Fitting a minibinder to a molybdopterin-dependent oxidoreductase

This site posed a problem of mixed chemistry. Aromatic and aliphatic side chains lay close to acidic and basic ones, so a binder had to cover greasy surface without burying polar groups that would be left without partners. The target was a molybdopterin-dependent oxidoreductase from Moritella, possibly just one domain of it. Every structure and binding outcome described here was computed, and none was measured.

Target sequence: MLIIIKNKTMRKNNVTIRFISVLLTFISFFSYGTDNTIFKVENCKNKQAVNFTMPELRVLESAEITTLLPWKKQEHRYLGVYLENIIRRVDGHGLEAIHVHAKNAYSVKITAAELQQHKYMLAYAIDDEAITRRHKGPLILMRDLSAVSIDDIHELNVVINLVWFVESIDINCGITH

Starting binder sequence: MLPPPEFETPEEAKAALDHLADHGFKYGKFIKEFLEELDEDEKKKFMEKNMKQIKKLMKEYYQ

Backbone model:
């Protein structure tokens, strides 16, 4: 008659751990969602949108490009996030085009074909330093130009897709009339 | 809407772009700000090299 007192206390402990974990996750989500948005991406077709703080951008898979940009006098090392990884956050299926918006009111449409041909990056650092407003930051849309000849880096078709002061990107937002 | 400007020289093209930048042509404003980062020789070469494409962008703006 003394066979079994296996107590089920482990189920109770697991429930307590779940409540603590959910609470911590919930608090973190609220903290990041309200304060220091520096960049927004939105998909017009599915209505998905993500706001990023600088720390939230910096935790994405980073990339590094060493290149000469047309307004620079020498090569620099740019650190950032490939645009495809940002687009994936709002479901990049059926990509037709993006619109890139800058704080100085500049905007440009970049087609899916251009994005397939060239790998664009949203840069947030130059030579390990944050990009100041004087240096056209905090975010620059750019790509590797090392395959472009020095005579061609000032071609307008190259330059208009390099965006200073980036604040937002819209995906598949066609002209509605 | 203003009619498309006509121009033959890089200097005339720049003047047309500066005028259209003041009237909401976004590529005019971009080019004006970009040129400010270039030295005088680079500005001249930029305008000479890109005149055909600048005309094309202005045409598209007026459509």
């Amino acid at each position: 008659m003394l066979i079994i007192i296996k107590n089920k206390t482990m189920r109770k402990n697991n429930v307590t751990i779940r409540f603590i974990s959910v609470l911590l996750t919930f608090i973190s989500f609220f903290s990041y969602g309200t304060d220091n948005t520096i960049f927004k991406v939105e998909n017009c077709k599915n209505k998905q949108a993500v706001n990023f703080t600088m720390p939230e951008l910096r935790v994405l898979e980073s990339a590094e490009i060493t290149t000469l940009l047309p307004w620079k006098k020498q090569e620099h090392r740019y650190l950032g996030v490939y645009l495809e990884n940002i687009i994936r956050r709002v479901d990049g299926h059926g990509l037709e085009a993006i619109h890139v918006h800058a704080k100085n009111a500049y905007s440009v449409k970049i087609t899916a074909a251009e994005l397939q041909q060239h790998k664009y990056m949203l840069a947030y650092a130059i030579d390990d330093e944050a990009i100041t407003r004087r240096h056209k930051g905090p975010l620059i849309l750019m790509r590797d130009l090392s395959a472009v000849s020095i005579d061609d880096i000032h071609e307008l078709n190259v330059v208009i897709n390099l965006v200073w002061f980036v604040e937002s990107i819209d995906i598949n937002c066609g002209i509605t009339h | 809407m203003l009619p498309p400007p006509e121009f033959e020289t890089p200097e005339e093209a720049k003047a047309a772009l500066d005028h259209l930048a003041d009237h909401g042509f976004k590529y005019g404003k971009f080019i004006k700000e970009f040129l400010e980062e270039l030295d005088e020789d680079e500005k001249k070469k930029f305008m000479e090299k890109n005149m055909k494409q600048i005309k094309k962008l202005m045409k598209e703006y007026y459509q």

The binder, a helical protein of 63 residues, faced the target with its second and third helices. Residues numbered up to 63 below belong to the binder, and higher numbers to the target. Each variant was built on the running best, initially the starting design, and compared with it.

1. F46L + N50F changed the third helix, where F46 lay against the target's H154, and N50 hydrogen-bonded to the backbone of H154 and L156 while touching E155 and L156. The variant was predicted to bind far more weakly, and no reliable pose emerged. Phenylalanine cannot make asparagine's side-chain hydrogen bonds, and leucine offers histidine no flat ring, so either change could have been responsible.

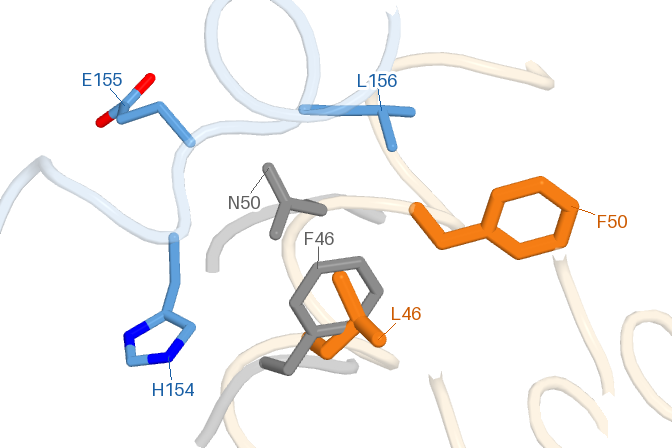
F46L + N50F laid onto the earlier pose near H154, E155 and L156, with old side chains in gray, new ones in orange and target residues in blue. These views use one predicted model apiece and draw its polar contacts as dashes; the text follows the consensus of the predictions, so the two can differ.

2. In K26H + F34M + E42K, the binder exchanged a lysine hydrogen-bonded to the backbone of the target's S107, a ring nestled among P70, W71, H154, V159 and W164, and a glutamate paired with K73. These changes were predicted to impair binding severely, leaving the placement uncertain. Loss of the ring and a positive charge facing K73 were both plausible causes.

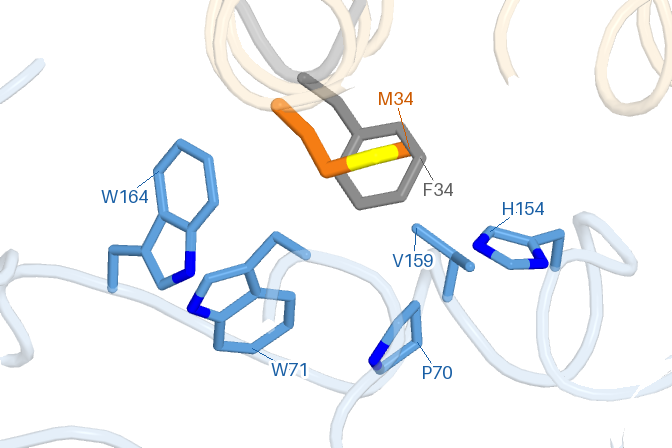
F34M beside the target's P70, W71, H154, V159 and W164.

3. E37A + L38A shortened two neighbors. E37 had formed a salt bridge with the target's K136 and rested on W71 and W164, while L38 touched H154. A much weaker binder was expected, and it could not be positioned with confidence. Methyl groups probably covered too little surface, and alanine had no charge to offer K136.

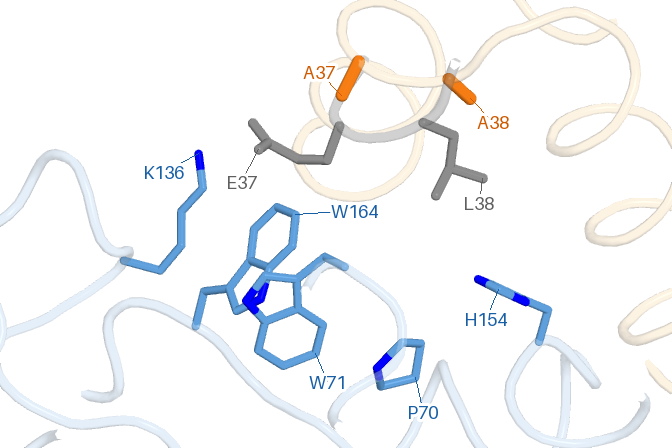
E37A + L38A laid onto the earlier pose near the target's W71, K136, H154 and W164.

4. E42M + K49R replaced two charged residues: E42 paired with the target's K73, and K49 paired with D152 and E155 and hydrogen-bonded to the backbone of D151. The combination was predicted to be neutral and was not kept. M42 lay against H154, while R49 preserved the salt bridges and hydrogen bond and also packed against D151. Either basic side chain apparently suited this acidic patch, and the K73 bridge seemed dispensable in this setting.

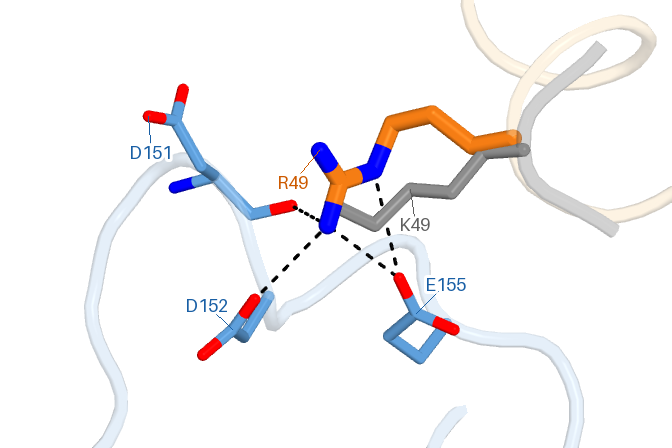
K49R beside the target's D151, D152 and E155.

5. K26E + E33V altered the second helix, where K26 contacted the target's S107 and bonded to its backbone, and E33 hydrogen-bonded to N104. This pair was expected to reduce affinity. E26 formed a hydrogen bond with S107, but not the backbone one, and V33 touched W164 in place of N104. The new contacts apparently did not make up for the old.

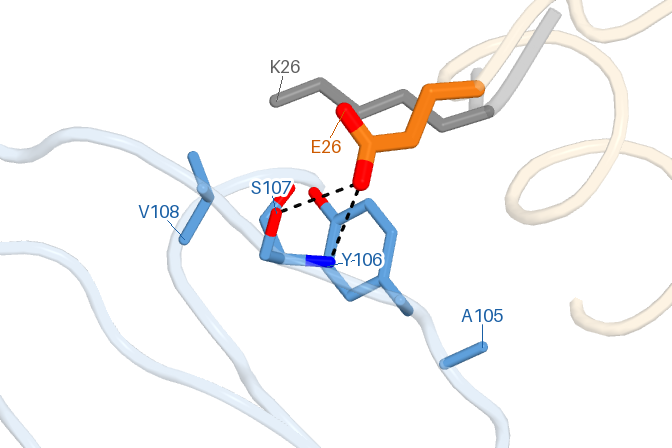
K26E beside the target's A105, Y106, S107 and V108.

6. I31A + F46L trimmed the side chains that met the target's L156 and H154, respectively. Binding was predicted to be far weaker, with no dependable pose. Both changes removed nonpolar bulk and may have loosened the fit. F46L had now appeared in two large losses, though never alone.

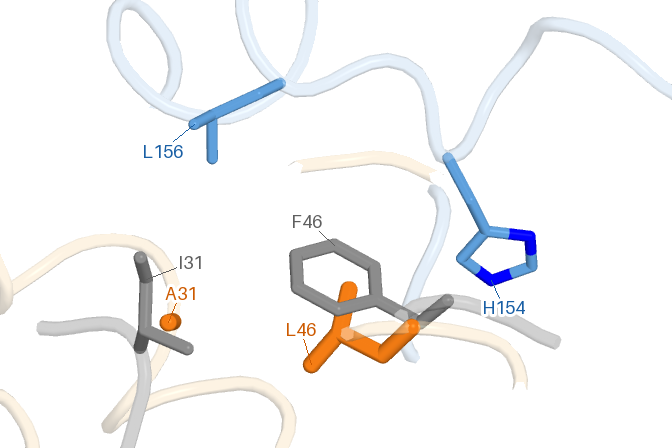
I31A + F46L laid onto the earlier pose near the target's H154 and L156.

7. F30V + F46Y changed two rings, F30 on the target's Y106, V159 and I160, and F46 on H154. The variant was predicted to be deleterious, and its binding mode was unresolved. Valine has a shorter reach than phenylalanine and favors helices less, while tyrosine adds a hydroxyl that needs a partner. Either might have mattered.

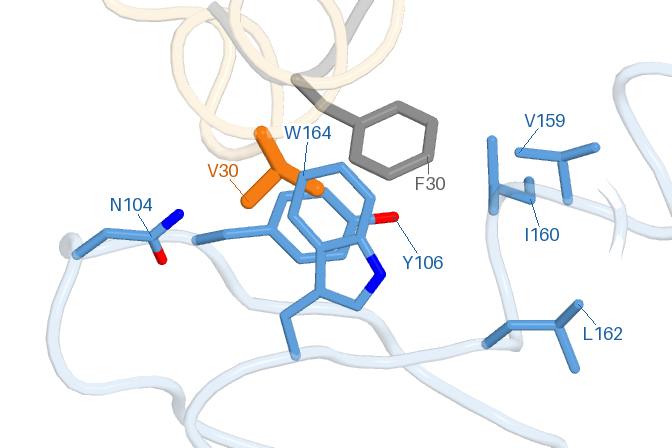
F30V laid onto the earlier pose near the target's Y106, V159, I160 and W164.

8. F30V + E33S + F34L reworked the middle of the second helix, where the two rings covered the target's nonpolar surface from Y106 to W71 and E33 bonded to N104. A large reduction in affinity was expected, and no trustworthy complex was obtained. Three smaller side chains probably could not fill the same space.

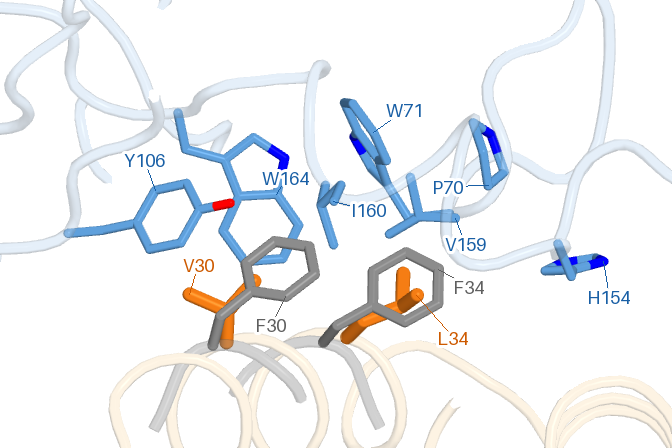
F30V + F34L near the target's W71, Y106, V159, I160 and W164.

9. P3K + I31L combined a change in the opening loop, which had no steady target contact, with one at a residue touching the target's L156. The variant was predicted to bind more tightly and became the running best. L31 still met L156 and K3 stayed out of the interface, while the F34 contact with H154 and the N50 contact with E155 dropped away. Leucine's different branching and greater liking for helices may have helped, although it was not tested alone.

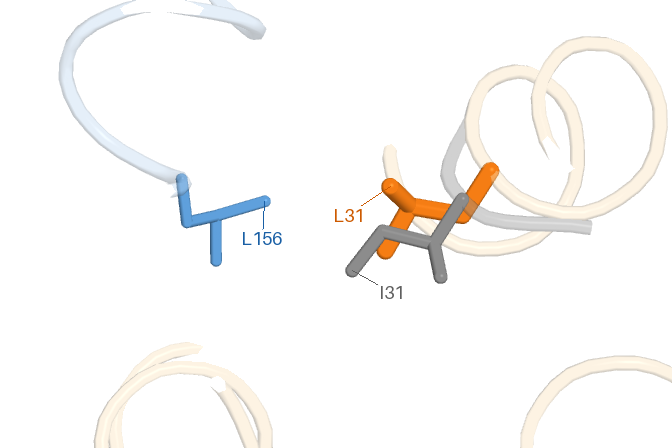
I31L beside the target's L156.

10. F30E + F34Y + K49R changed the ring on the target's Y106, V159 and I160, the ring on P70, W71, V159 and W164, and the lysine that engaged D151 and E155. The set was predicted to impair binding greatly. The binder adopted a different pose, in which none of the new residues steadily touched the target. Since K49R had been tolerated in variant 4, placing a charge and a hydroxyl on the nonpolar face was the likelier cause.

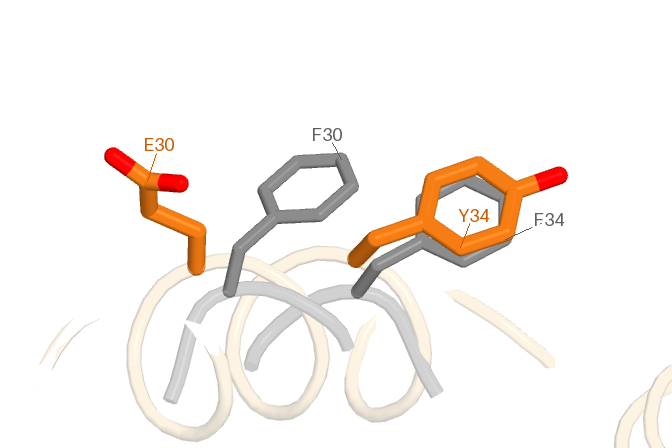
F30E + F34Y with the old binder laid onto the new pose and no target residue close enough to draw.

11. F30M + F46A + L57D replaced side chains resting on the target's Y106, V159 and I160, on H154, and on L156, respectively. The result was expected to be a far weaker binder, and its position was indeterminate. Two rings were gone and a carboxylate replaced a partner of L156, so nonpolar packing may have suffered in several places.

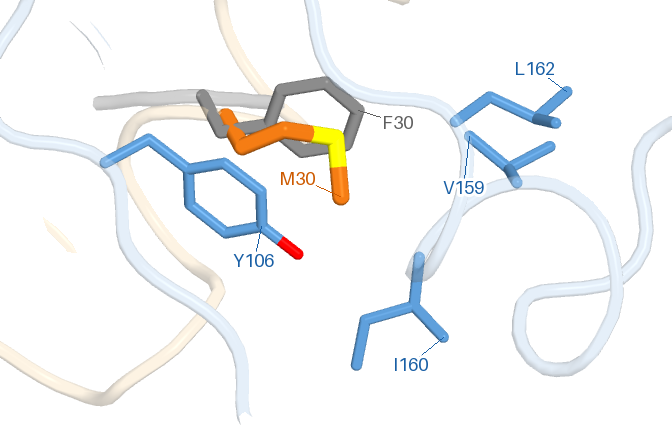
F30M beside the target's Y106, V159, I160 and L162.

12. K26T + F30Y + F34M changed the lysine hydrogen-bonded to the target's S107 and both rings flanking V159. The combination was predicted to be strongly deleterious and yielded no convincing pose. Threonine may have been too short, tyrosine too polar or methionine too flexible; their effects could not be separated.

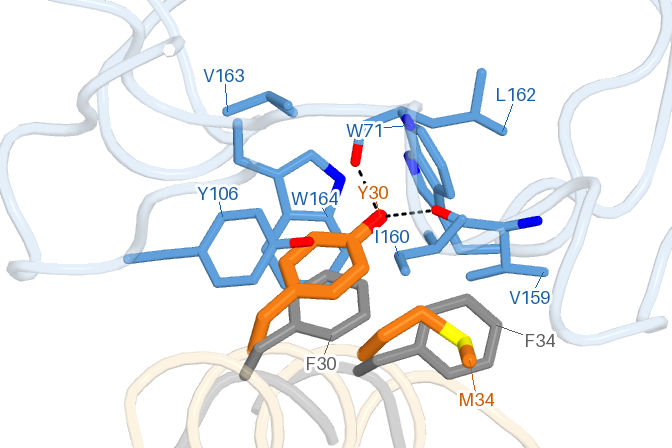
F30Y + F34M near the target's W71, Y106, V159, I160 and W164.

13. E8D + I54L altered a loop residue with no steady target contact and a third-helix residue that only grazed the target's L156. These changes were expected to enhance affinity, and both were carried forward. L54 now packed against L156, while D8 remained outside the interface. F30 shifted its contact from I160 to W164, and K26 lost its backbone bond to S107. Better coverage of L156 was a plausible reason, echoing the leucine at 31.

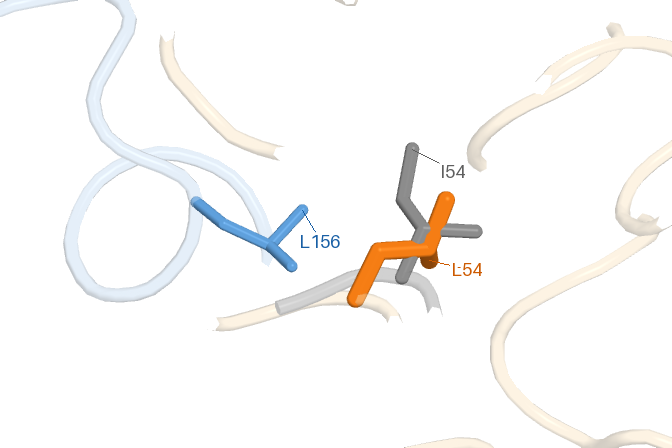
I54L beside the target's L156.

14. H23Q + M51K changed residues in the first and third helices, neither in steady contact with the target. Much weaker binding was predicted. The new residues made no steady contact either, but L54 and L57 came away from the target's L156 as F34 and L38 met H154. A lysine in place of nonpolar M51 may have disturbed how the third helix sat.

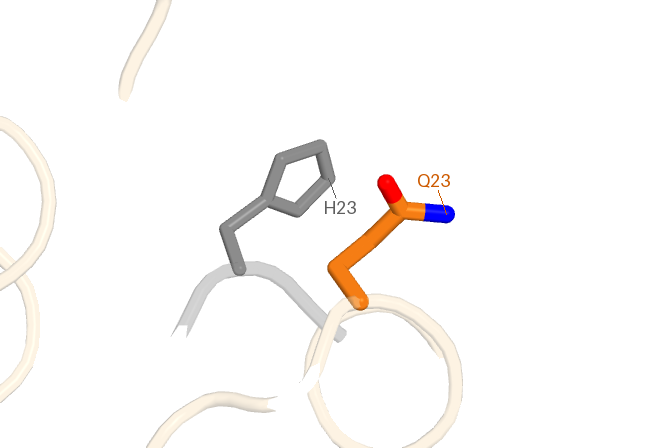
H23Q, with no target residue close enough to draw.

15. L2P + K14E + K52E involved three positions without lasting target contacts. The variant was predicted to bind more weakly. The replacements also stayed off the target, so contacts did not explain the result. Two charge reversals made the binder more negative, which might have been unfavorable near the target's acidic patch.

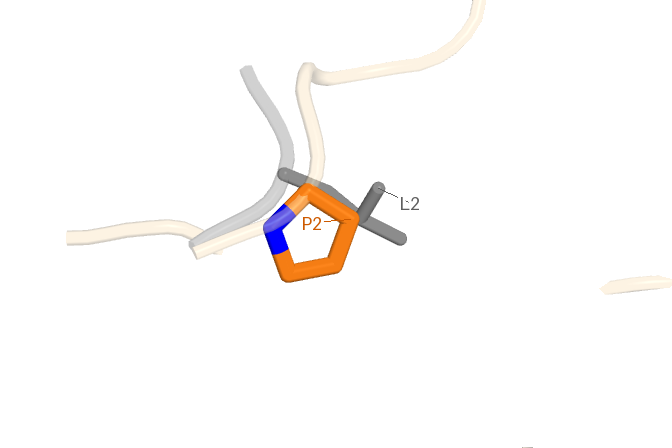
L2P, with no target residue near enough to be shown.

16. H23Q + M47L + Q53D changed two residues outside the interface and Q53, which rested on the target's L156. The trio was predicted to improve binding and became the running best. Q23 and L47 made no steady target contact. D53 still touched L156 but brought a like charge near E155, and K26 regained its backbone bond to S107 and packed against it. That recovery may have helped, though no single change could be credited. The presence of H23Q here cast more suspicion on M51K in variant 14.

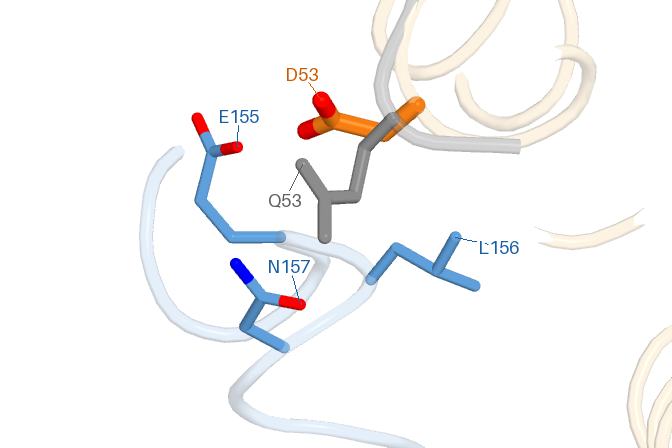
Q53D beside the target's E155, L156 and N157.

17. L2P + G28A + K32R changed one loop position and two in the second helix, none steadily touching the target. A stronger binder was expected, and all three changes were kept. No new contacts accounted for the gain. Alanine favors helices more than glycine does, so G28A may have steadied the helix carrying F30 and F34. With L2P tolerated here, the charge reversals became the likelier problem in variant 15.

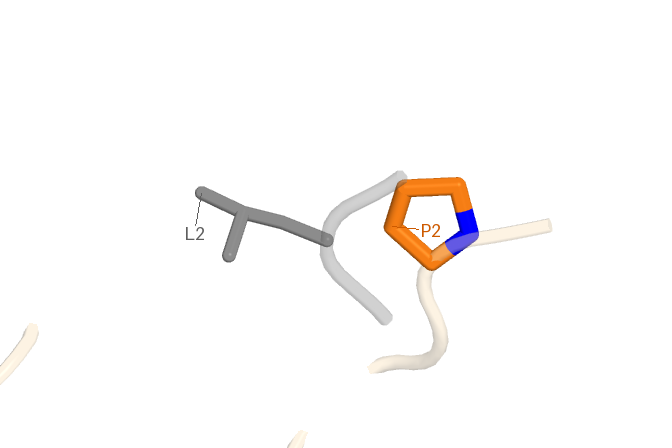
L2P, shown without target residues because none lay close enough.

18. K26S + F34M + E37I replaced the partner of the target's S107, the ring among P70, W71, V159 and W164, and the glutamate that touched W71 and paired with K136. Affinity was expected to fall sharply. S26 touched Y106 instead of S107, M34 lost P70 but kept its other neighbors, and I37 met only W164. New salt bridges, from E33 to K136 and from K49 to D152, apparently could not offset the lost hydrogen bonds and packing.

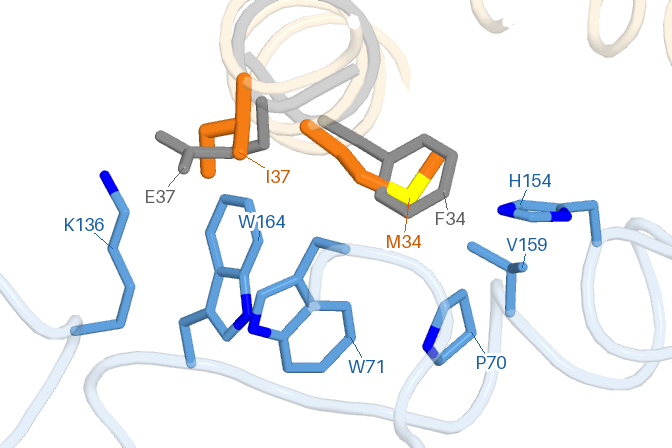
F34M + E37I near the target's P70, W71, K136, V159 and W164.

19. E37N + F46Q + N50M changed the residues that paired with the target's K136, lay against H154, and bonded to the backbone of H154 and L156, respectively. The variant was predicted to impair binding severely and had no credible pose. It gave up a charge, an aromatic face and a hydrogen-bonding amide together, any of which could have contributed.

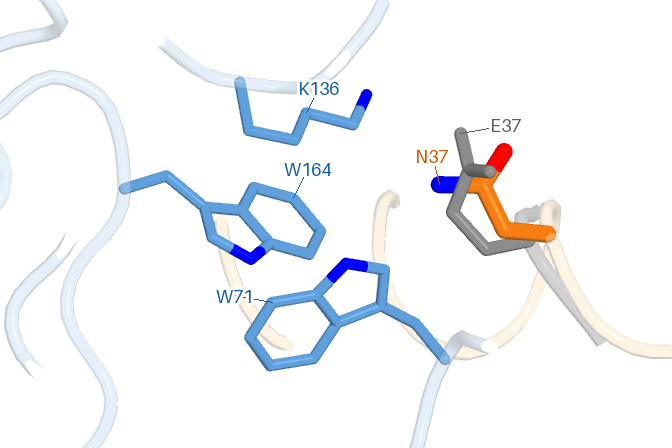
E37N laid onto the earlier pose near the target's W71, K136 and W164.

The overall best was variant 17, carrying L2P + P3K + E8D + H23Q + G28A + I31L + K32R + M47L + Q53D + I54L. It was predicted to bind far more tightly than the starting design, and its interface was modelled with confidence.

Final binder sequence: MPKPPEFDTPEEAKAALDHLADQGFKYAKFLREFLEELDEDEKKKFLEKNMKDLKKLMKEYYQ

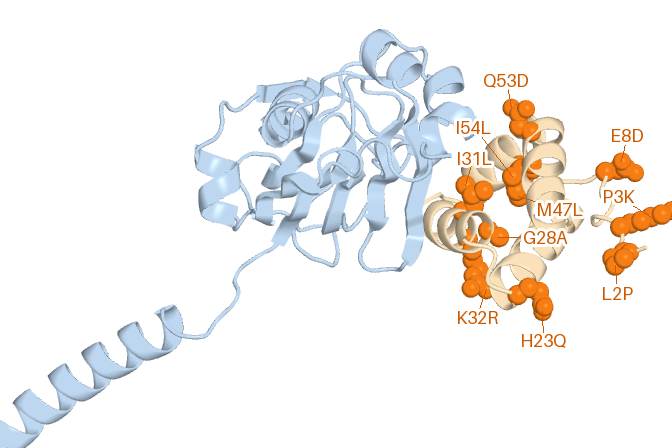
The final complex, with the target in pale blue, the binder in pale orange and side chains that differ from the start as orange spheres.

The predictions favored a nonpolar center with well-matched polar groups around it, although changes always came in groups and individual roles remained inferences. The binder's F30 and F34 covered the target's P70, W71, Y106, V159 and W164, and F46 lay against H154. Every variant replacing one of these phenylalanines was predicted to bind more weakly, even with tyrosine or methionine. Y27, never varied, covered Y106 and I160. Leucines at 31, 54 and 57 suited the target's L156.

Among polar positions, the predictions favored lysine at 26 for S107, glutamate at 37 for K136 and W71, and asparagine at 50 for the backbone of H154 and L156. Lysine or arginine served at 49 beside the acidic patch, while 42 tolerated methionine. Away from the target, alanine at 28 accompanied a predicted gain, and lysine at 51 a large loss. Overall, the predictions argued against shrinking the aromatic anchors, putting charge on the nonpolar face, or removing the side chains that hydrogen-bonded to the target's backbone.